Substitutions in an antibody Fv against Nocardia immunity protein 8

The target is immunity protein 8 of a polymorphic toxin system from Nocardia.

Target sequence: MNIDVALTVRGLANEREWVGTTDLLVEVFEDERLENEVFVWMGETEDGLFVRAESDYPVIFSGFFRWSAAFEDRLTRRVTALVPHARVAFDWGYPDEE

Starting Fv, numbered sequentially along each chain: VH: EVQLVQSGAEVKKPGESLKISCKGSGYKFTFSLIGWVRQMPGKGLEWMGIIFPYNSKTRYSPSFQGQVTISADKSISTAYLQWSSLKASDTAMYYCARADQGTEDPKILAYWGQGTLVTVSS VL: QSVLTQPPSVSGAPGQRVTISCTGSSSNIGAGYDVHWYQQLPGTAPKLLIYGNNERASGVPDRFSGSKSGTSASLAITGLQSEDEADYYCQSIGERKSTGVFGGGTKLTVL

In silico complex, binder last:
């Protein structure tokens, strides 16, 4: 199944949280062996600081929905342990079902 | 005031190496994405690649992957574009540009350097 | 460059309205990806003009506007002035989602 990987961590308050979240996301995607597929960057809008991770191309998954449920739970727990007020949003794309 | 100041024009021969620079000021250089854009003489704009200076992670457009090296030295707020062996077809104007931080789109190039003309001739 | 197609040139008289088209495909503009516009005055660096389809960059007069529909985007310039004579580029998602691609460019001539 081809998947567009996309997620955003919002509600970051300062440079330490911003940097810590960036490093966490980079580590997480390295652990998933997706570091060459997923680009992680940071920015700022009027709504606050954010960190985003996004794949350049669709990533091929076997059993995506089972994997993603575990991944979302694990990532959200790790982010909120680091930054309790952060909000994690997953924006998975399904190019096969357009 | 956000400024991107590029190194001066270069005249080179095929096979020579070159490293051109882009110095950012008036913002937090380390945390803003920098892109590079080529414009061949009389031609349009071509997206080359992008770097996140904080961790030096890069992404190249496929036609430029392996053809150039994008790098940054965040201690002096400077991004670089580098060739190990220039070709005549590398003759072009090269722009650096900073991505807009007011959106979640890294492809919006809000601030541009003045350009560096590179001429490669035998 | 063939990914986003722009007319090579357009022209208009002072005070008139002109439009510049940017035609993509179902994989970029048609998939809902944003279009951005840049102005390049002769001998100068490009400048961001419109981002997010229809948002004007800082300092851009409201006679410049952008829109998107289907697989195409459009830049409109009303009240055309001689200083609007420039090259205009659309830009959207590239082959990699972290990078962009530019249209071929449109030369605007003010008659």

All structures and binding effects described here are computed, and none has been measured.

Candidate 1. Heavy-chain L33N/F52G/N55V is combined with light-chain R96N. Heavy-chain L33 and F52 together cover target F39, W41 and M42, heavy-chain N55 grazes target V26, and light-chain R96 forms a salt bridge with target D56. The variant probably binds about as strongly as the starting design, which remains the incumbent. Light-chain N96 lies against target D56 and Y57 without the bridge, and most packing at heavy-chain 33 and 52 disappears, although heavy-chain Y54 reaches target M42. The contacts do not explain why these losses cost so little.

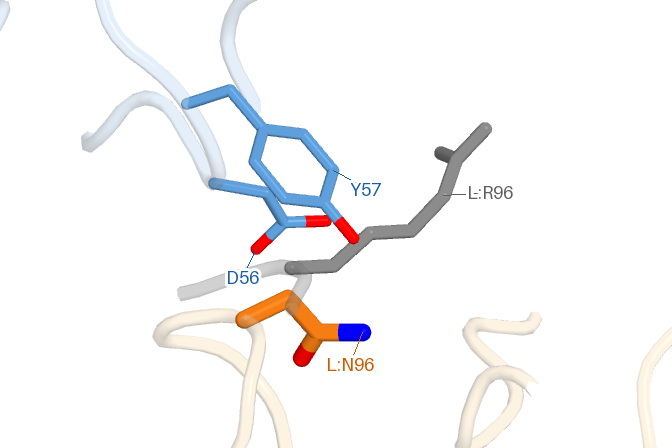
Light-chain R96N beside target D56 and Y57, with the old side chain gray, the new one orange and target residues blue. Only one of the repeated predictions is pictured each time, with dashes for its possible hydrogen bonds; some don't hold up in repeat predictions, and the text doesn't count them.

Candidate 2. Heavy-chain R59N and light-chain S98R replace two residues that contact target F39 and D56. The original arginine pairs with the D56 carboxylate and hydrogen-bonds to the target V38 backbone. The predicted interaction loses much strength against the incumbent. Heavy-chain N59 makes only a hydrogen bond to target D56, probably because it is too short to span the site. A new salt bridge from light-chain R98 to the same aspartate apparently does not compensate.

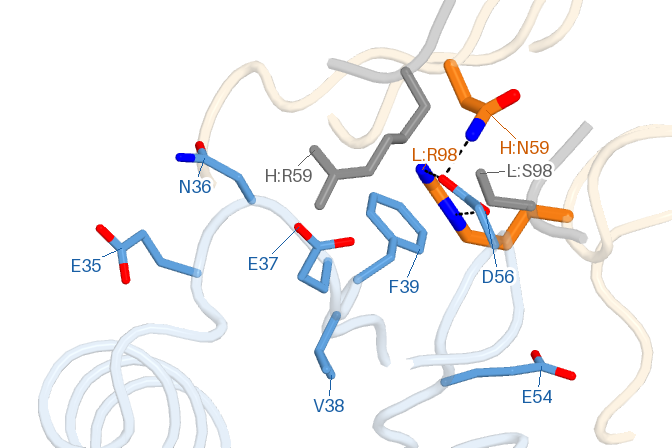
Heavy-chain R59N and light-chain S98R near target V38, F39 and D56.

Candidate 3. The substitutions are heavy-chain L33V/I50D/Q101M/G102A. Of the original residues, L33 and I50 rest on target F39, Q101 bonds to target E44 backbone to backbone, and G102 has only marginal contact. The set appears to impair modelled binding. Heavy-chain V33 keeps its packing and M101 adds target W41, but heavy-chain D50 scarcely reaches target F39 and heavy-chain R59 loses its salt bridge. Placing a carboxylate beside a hydrophobic ring is a plausible cause.

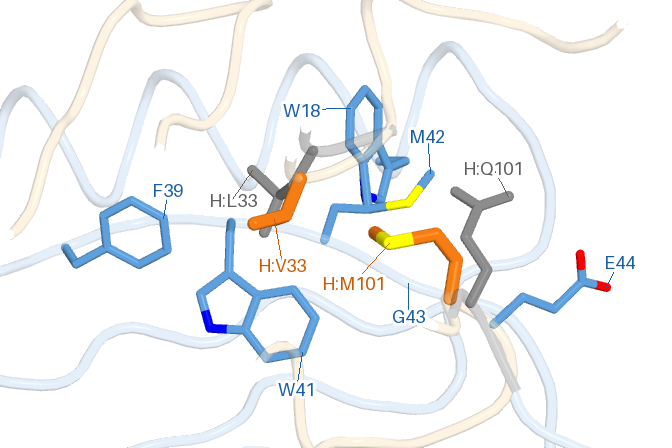
Heavy-chain Q101M and L33V near target F39, W41 and E44.

Candidate 4. Heavy-chain Y54V accompanies light-chain E95M/R96V/K97T. The tyrosine lies on target V19 and T22 and hydrogen-bonds to target D23. Light-chain E95 is peripheral, while light-chain R96 and K97 pair with target D56 and D4, respectively. The variant is predicted to bind far less strongly. No reliable placement on the target emerges, so its contacts are unknown. Removing an aromatic contact and two salt bridges at once may leave too little anchorage.

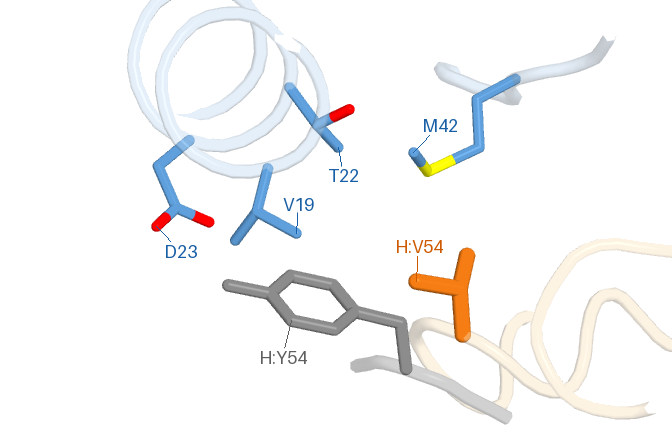
Heavy-chain Y54V with target V19, T22, D23 and M42.

Candidate 5. Heavy-chain K57D is joined by light-chain R96S/K97R. Heavy-chain K57 only brushes target F39, while light-chain R96 and K97 hold their salt bridges to target D56 and D4. The computed interaction gains strength, and this candidate becomes the incumbent. Light-chain R97 bridges both target D4 and E54 and bonds to the target V5 backbone, despite the nearby positive charge of target R52. Heavy-chain D57 settles against target F39, and light-chain S96 retains target Y57. The broader bonding capacity of arginine probably helps, although its effect is not isolated.

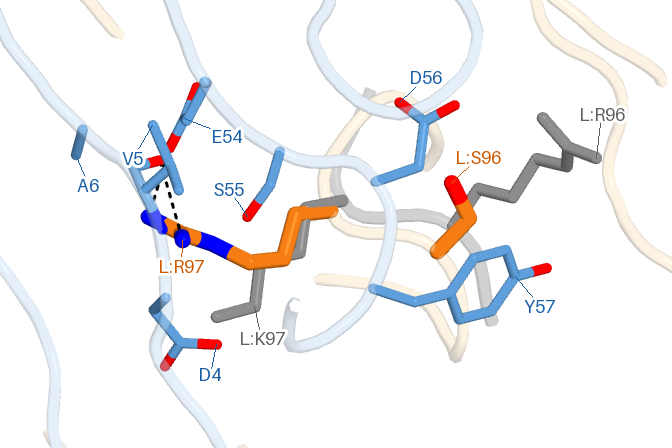
Light-chain R96S/K97R near target D4, V5, E54, D56 and Y57.

Candidate 6. Heavy-chain L33D/D57Y changes two residues that sit against target F39, with the leucine also touching target W41. The pair appears to impair predicted binding severely, and the Fv finds no well-defined position. Burying an aspartate against two aromatic rings would carry a desolvation cost, which could explain why neutral asparagine is tolerated there in candidate 1. The bulky tyrosine may also contribute.

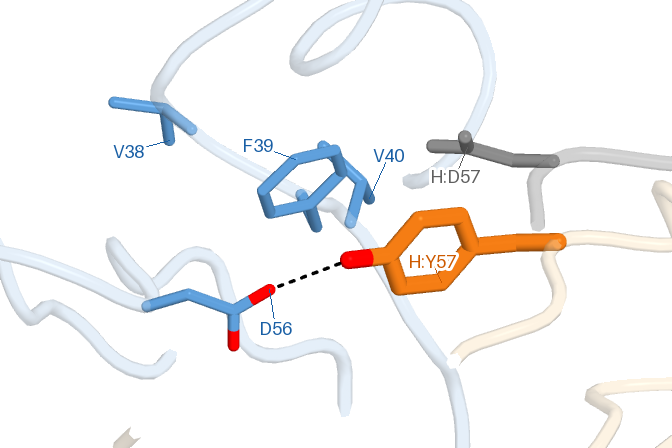
Heavy-chain D57Y with target V38, F39, V40 and D56.

Candidate 7. Heavy-chain E104D is paired with light-chain S96M. The glutamate forms a salt bridge with target R10 and leans on target F50, and the serine touches target Y57. The variant is expected to bind more strongly, and both substitutions are carried forward. Heavy-chain D104 has no persistent contact, but heavy-chain K107 now meets target W41 and pairs with target E54. Light-chain M96 covers target D56 and Y57, and heavy-chain P62 also reaches that tyrosine. These gains may outweigh the losses, which include the heavy-chain R59 salt bridge.

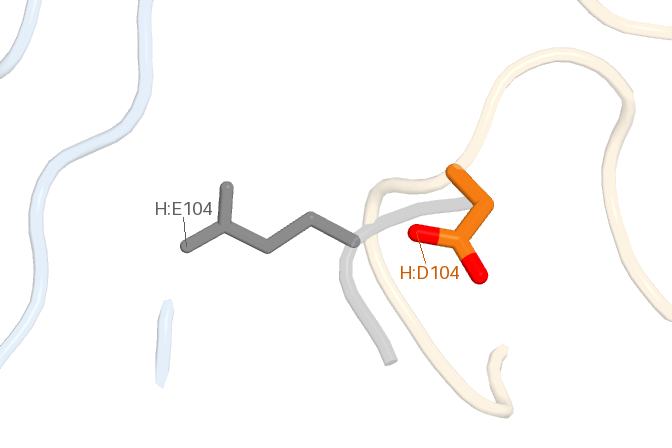
Heavy-chain E104D, with the old binder laid onto the new pose and no target residue near enough to draw.

Candidate 8. Heavy-chain K28A/D100R comes with light-chain S98D. Heavy-chain K28 grazes target W18, heavy-chain D100 has no stable contact, and light-chain S98 hydrogen-bonds to target D56. The modelled interaction is far weaker than the incumbent's, with no dependable binding geometry. Repulsion between light-chain D98 and target D56 is a reasonable explanation, but the charge reversal at heavy-chain 100 could also disturb its loop.

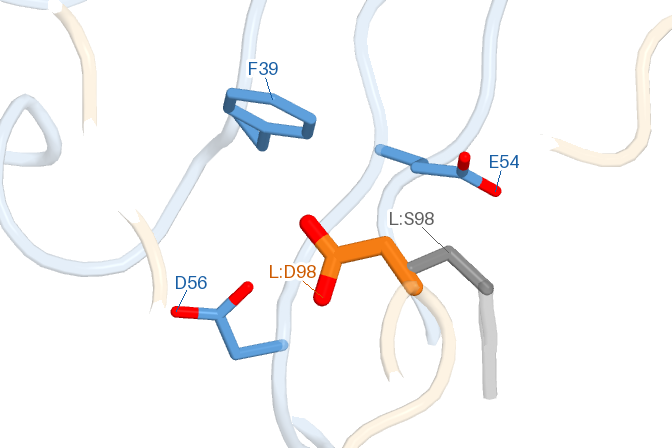
Light-chain S98D with target F39, E54 and D56.

Candidate 9. The heavy chain receives F31Y/F52N/S56L/K107P. Its F31 contacts target E15, W18, V19 and M42, its F52 spans target F39 to M42, and its K107 engages target W41 and E54, while its S56 has no regular partner. The combination appears to impair computed binding greatly. Heavy-chain Y31 and N52 gain hydrogen bonds to target E15 and the V40 backbone, respectively, but cover less hydrophobic surface, and heavy-chain P107 loses the lysine's contacts. The new polar bonds probably cannot repay these combined losses.

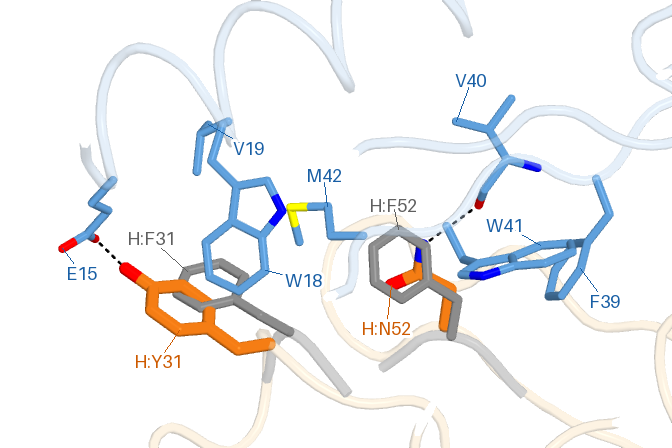
Heavy-chain F31Y/F52N near target E15, W18, V19 and F39 to M42.

Candidate 10. Heavy-chain F52Y/T103Q is combined with light-chain M96W. The phenylalanine lies along target F39 to M42, the threonine against target F50 and R52, and the methionine against target D56 and Y57. The variant is predicted to bind much less strongly. Heavy-chain Y52 bonds to the target M42 backbone and heavy-chain Q103 to target R10, while the three positions give up packing on target V40, R52 and D56. Larger side chains may fit less well, but these modest shifts hardly explain so large a decline.

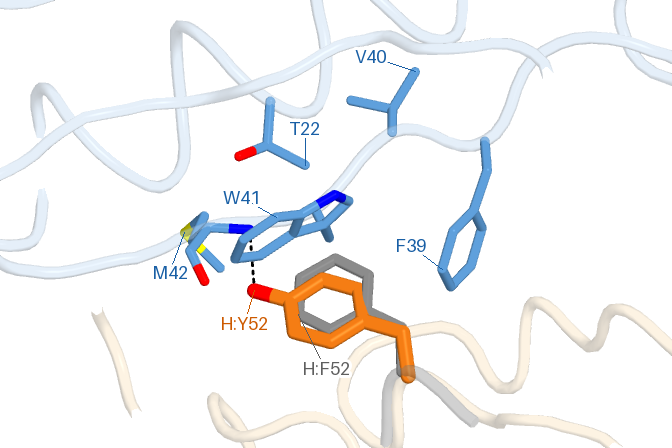
Heavy-chain F52Y beside target T22 and F39 to M42.

Candidate 11. In heavy-chain F52N/D57K/Q101M/D104E, the outgoing F52 and D57 both rest on target F39, whereas Q101 and D104 make little contact. The predicted interaction loses much of the incumbent's strength. Heavy-chain M101 reaches target W41 and heavy-chain E104 recovers the bridge to target R10, but heavy-chain N52 and K57 only skim the surface. Looser packing around target F39 may be responsible, although candidate 1 loses the same heavy-chain phenylalanine without evident cost.

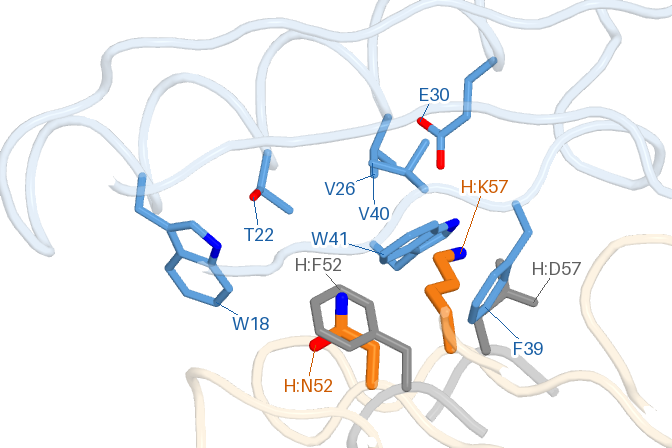
Heavy-chain F52N/D57K near target V26, E30, F39, V40 and W41.

Candidate 12. Heavy-chain P53I/G102S accompanies light-chain E55K/M96S. Of the four original residues, only the methionine has substantial contact, with target D56 and Y57. The set appears to improve predicted binding and gives a new incumbent. Light-chain S96 keeps both partners, and the other three positions still touch little or nothing. Heavy-chain R59 regains its bridge to target D56 and heavy-chain Q101 bonds to the target M42 backbone, while heavy-chain K107 disengages. The benefit may be indirect, arising from loop conformation.

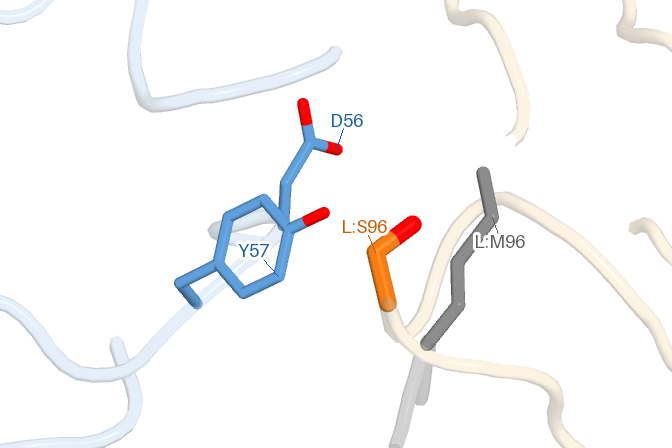
Light-chain M96S beside target D56 and Y57.

Candidate 13. Heavy-chain F31M/R59M replaces the ring contacting target E15, W18, V19 and M42, and the arginine that pairs with target D56 and bonds to the backbone of target E35, N36 and V38. The variant is expected to bind less strongly. Heavy-chain M31 retains only target W18 and M42, and heavy-chain M59 touches target F39 and D56 without polar bonds. Light-chain R97 also loses target E54. Methionine probably supplies only part of what either original side chain provides.

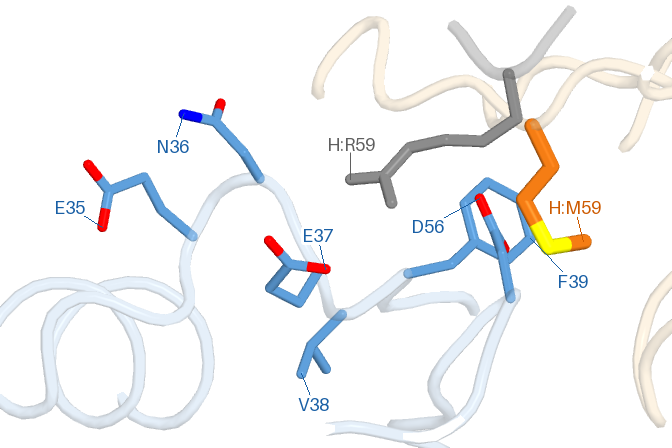
Heavy-chain R59M near target E35, N36, V38, F39 and D56.

Candidate 14. Heavy-chain R59N is paired with light-chain R97L. The heavy-chain arginine holds the network just described, and the light-chain arginine bridges target E54 and bonds to target V5, S55 and D56. The computed interaction falls far below the incumbent's in strength. Heavy-chain N59 contacts only target D56, and light-chain L97 merely rests on target E54. Losing two positive charges and their hydrogen bonds on this acidic surface is the likely cause.

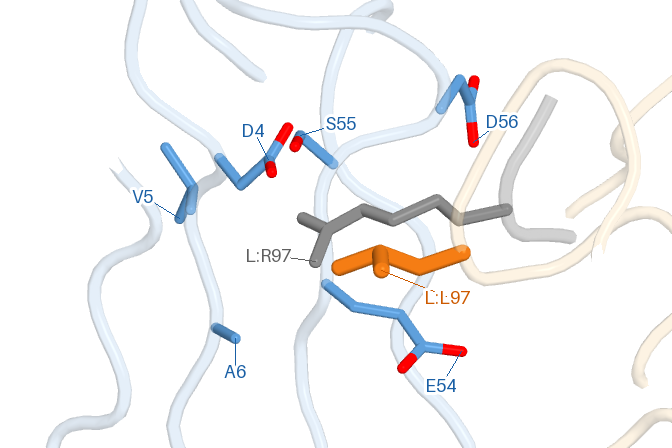
Light-chain R97L near target D4, V5, E54, S55 and D56.

Candidate 15. Heavy-chain S102K/D105W alters a serine that grazes target E44, T45 and F50 and an aspartate that grazes target W41. The pair appears to impair modelled binding. Heavy-chain W105 gains target A6 and E54, and heavy-chain K102 finds no lasting partner. Meanwhile, heavy-chain Q101, D104 and P106 lose contacts with target E44, R52 and W41, respectively, suggesting that the larger residues displace their own loop.

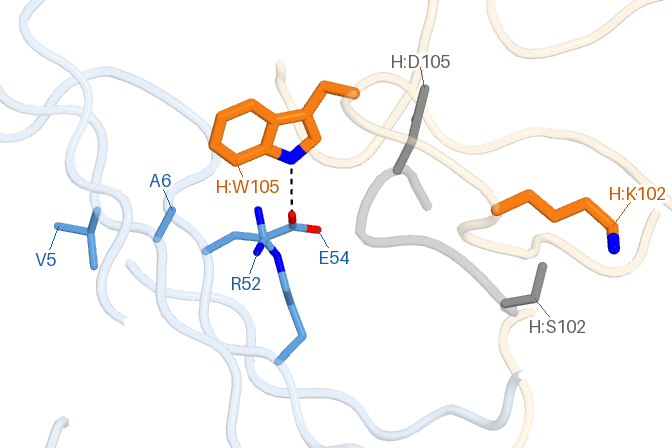
Heavy-chain S102K/D105W with target V5, A6, R52 and E54, the old binder laid onto the new pose.

Candidate 12 is the best design overall and is predicted to bind far better than the start. It carries heavy-chain P53I/K57D/G102S/E104D and light-chain E55K/R96S/K97R.

Final Fv: VH: EVQLVQSGAEVKKPGESLKISCKGSGYKFTFSLIGWVRQMPGKGLEWMGIIFIYNSDTRYSPSFQGQVTISADKSISTAYLQWSSLKASDTAMYYCARADQSTDDPKILAYWGQGTLVTVSS VL: QSVLTQPPSVSGAPGQRVTISCTGSSSNIGAGYDVHWYQQLPGTAPKLLIYGNNKRASGVPDRFSGSKSGTSASLAITGLQSEDEADYYCQSIGESRSTGVFGGGTKLTVL

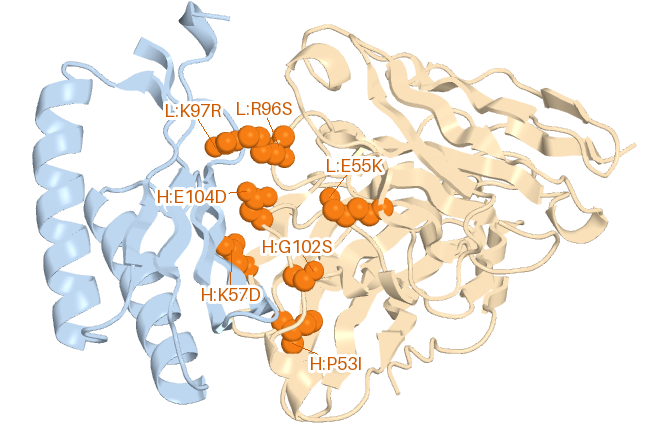
The final complex, with the target pale blue, the binder pale orange and side chains that differ from the start as orange spheres.

The predictions favor hydrophobic cover for the target strand from F39 to M42, supplied by heavy-chain L33, I50, F52 and P106, although candidate 1 shows some latitude. They also favor aromatic heavy-chain F31 and Y54 against the target helix from E15 to D23. The acidic patch of target D4, E54 and D56 is best met by arginines at heavy-chain 59 and light-chain 97, which combine salt bridges with bonds to the target backbone, and by a small hydrogen-bond donor at light-chain 98. Serine suffices at light-chain 96.

The predictions disfavor acids at heavy-chain 33 and 50, either charge at light-chain 98, loss of the two arginines, and bulky additions at heavy-chain 102 and 105. Because every candidate changes several residues, each of these preferences is inferred from combinations.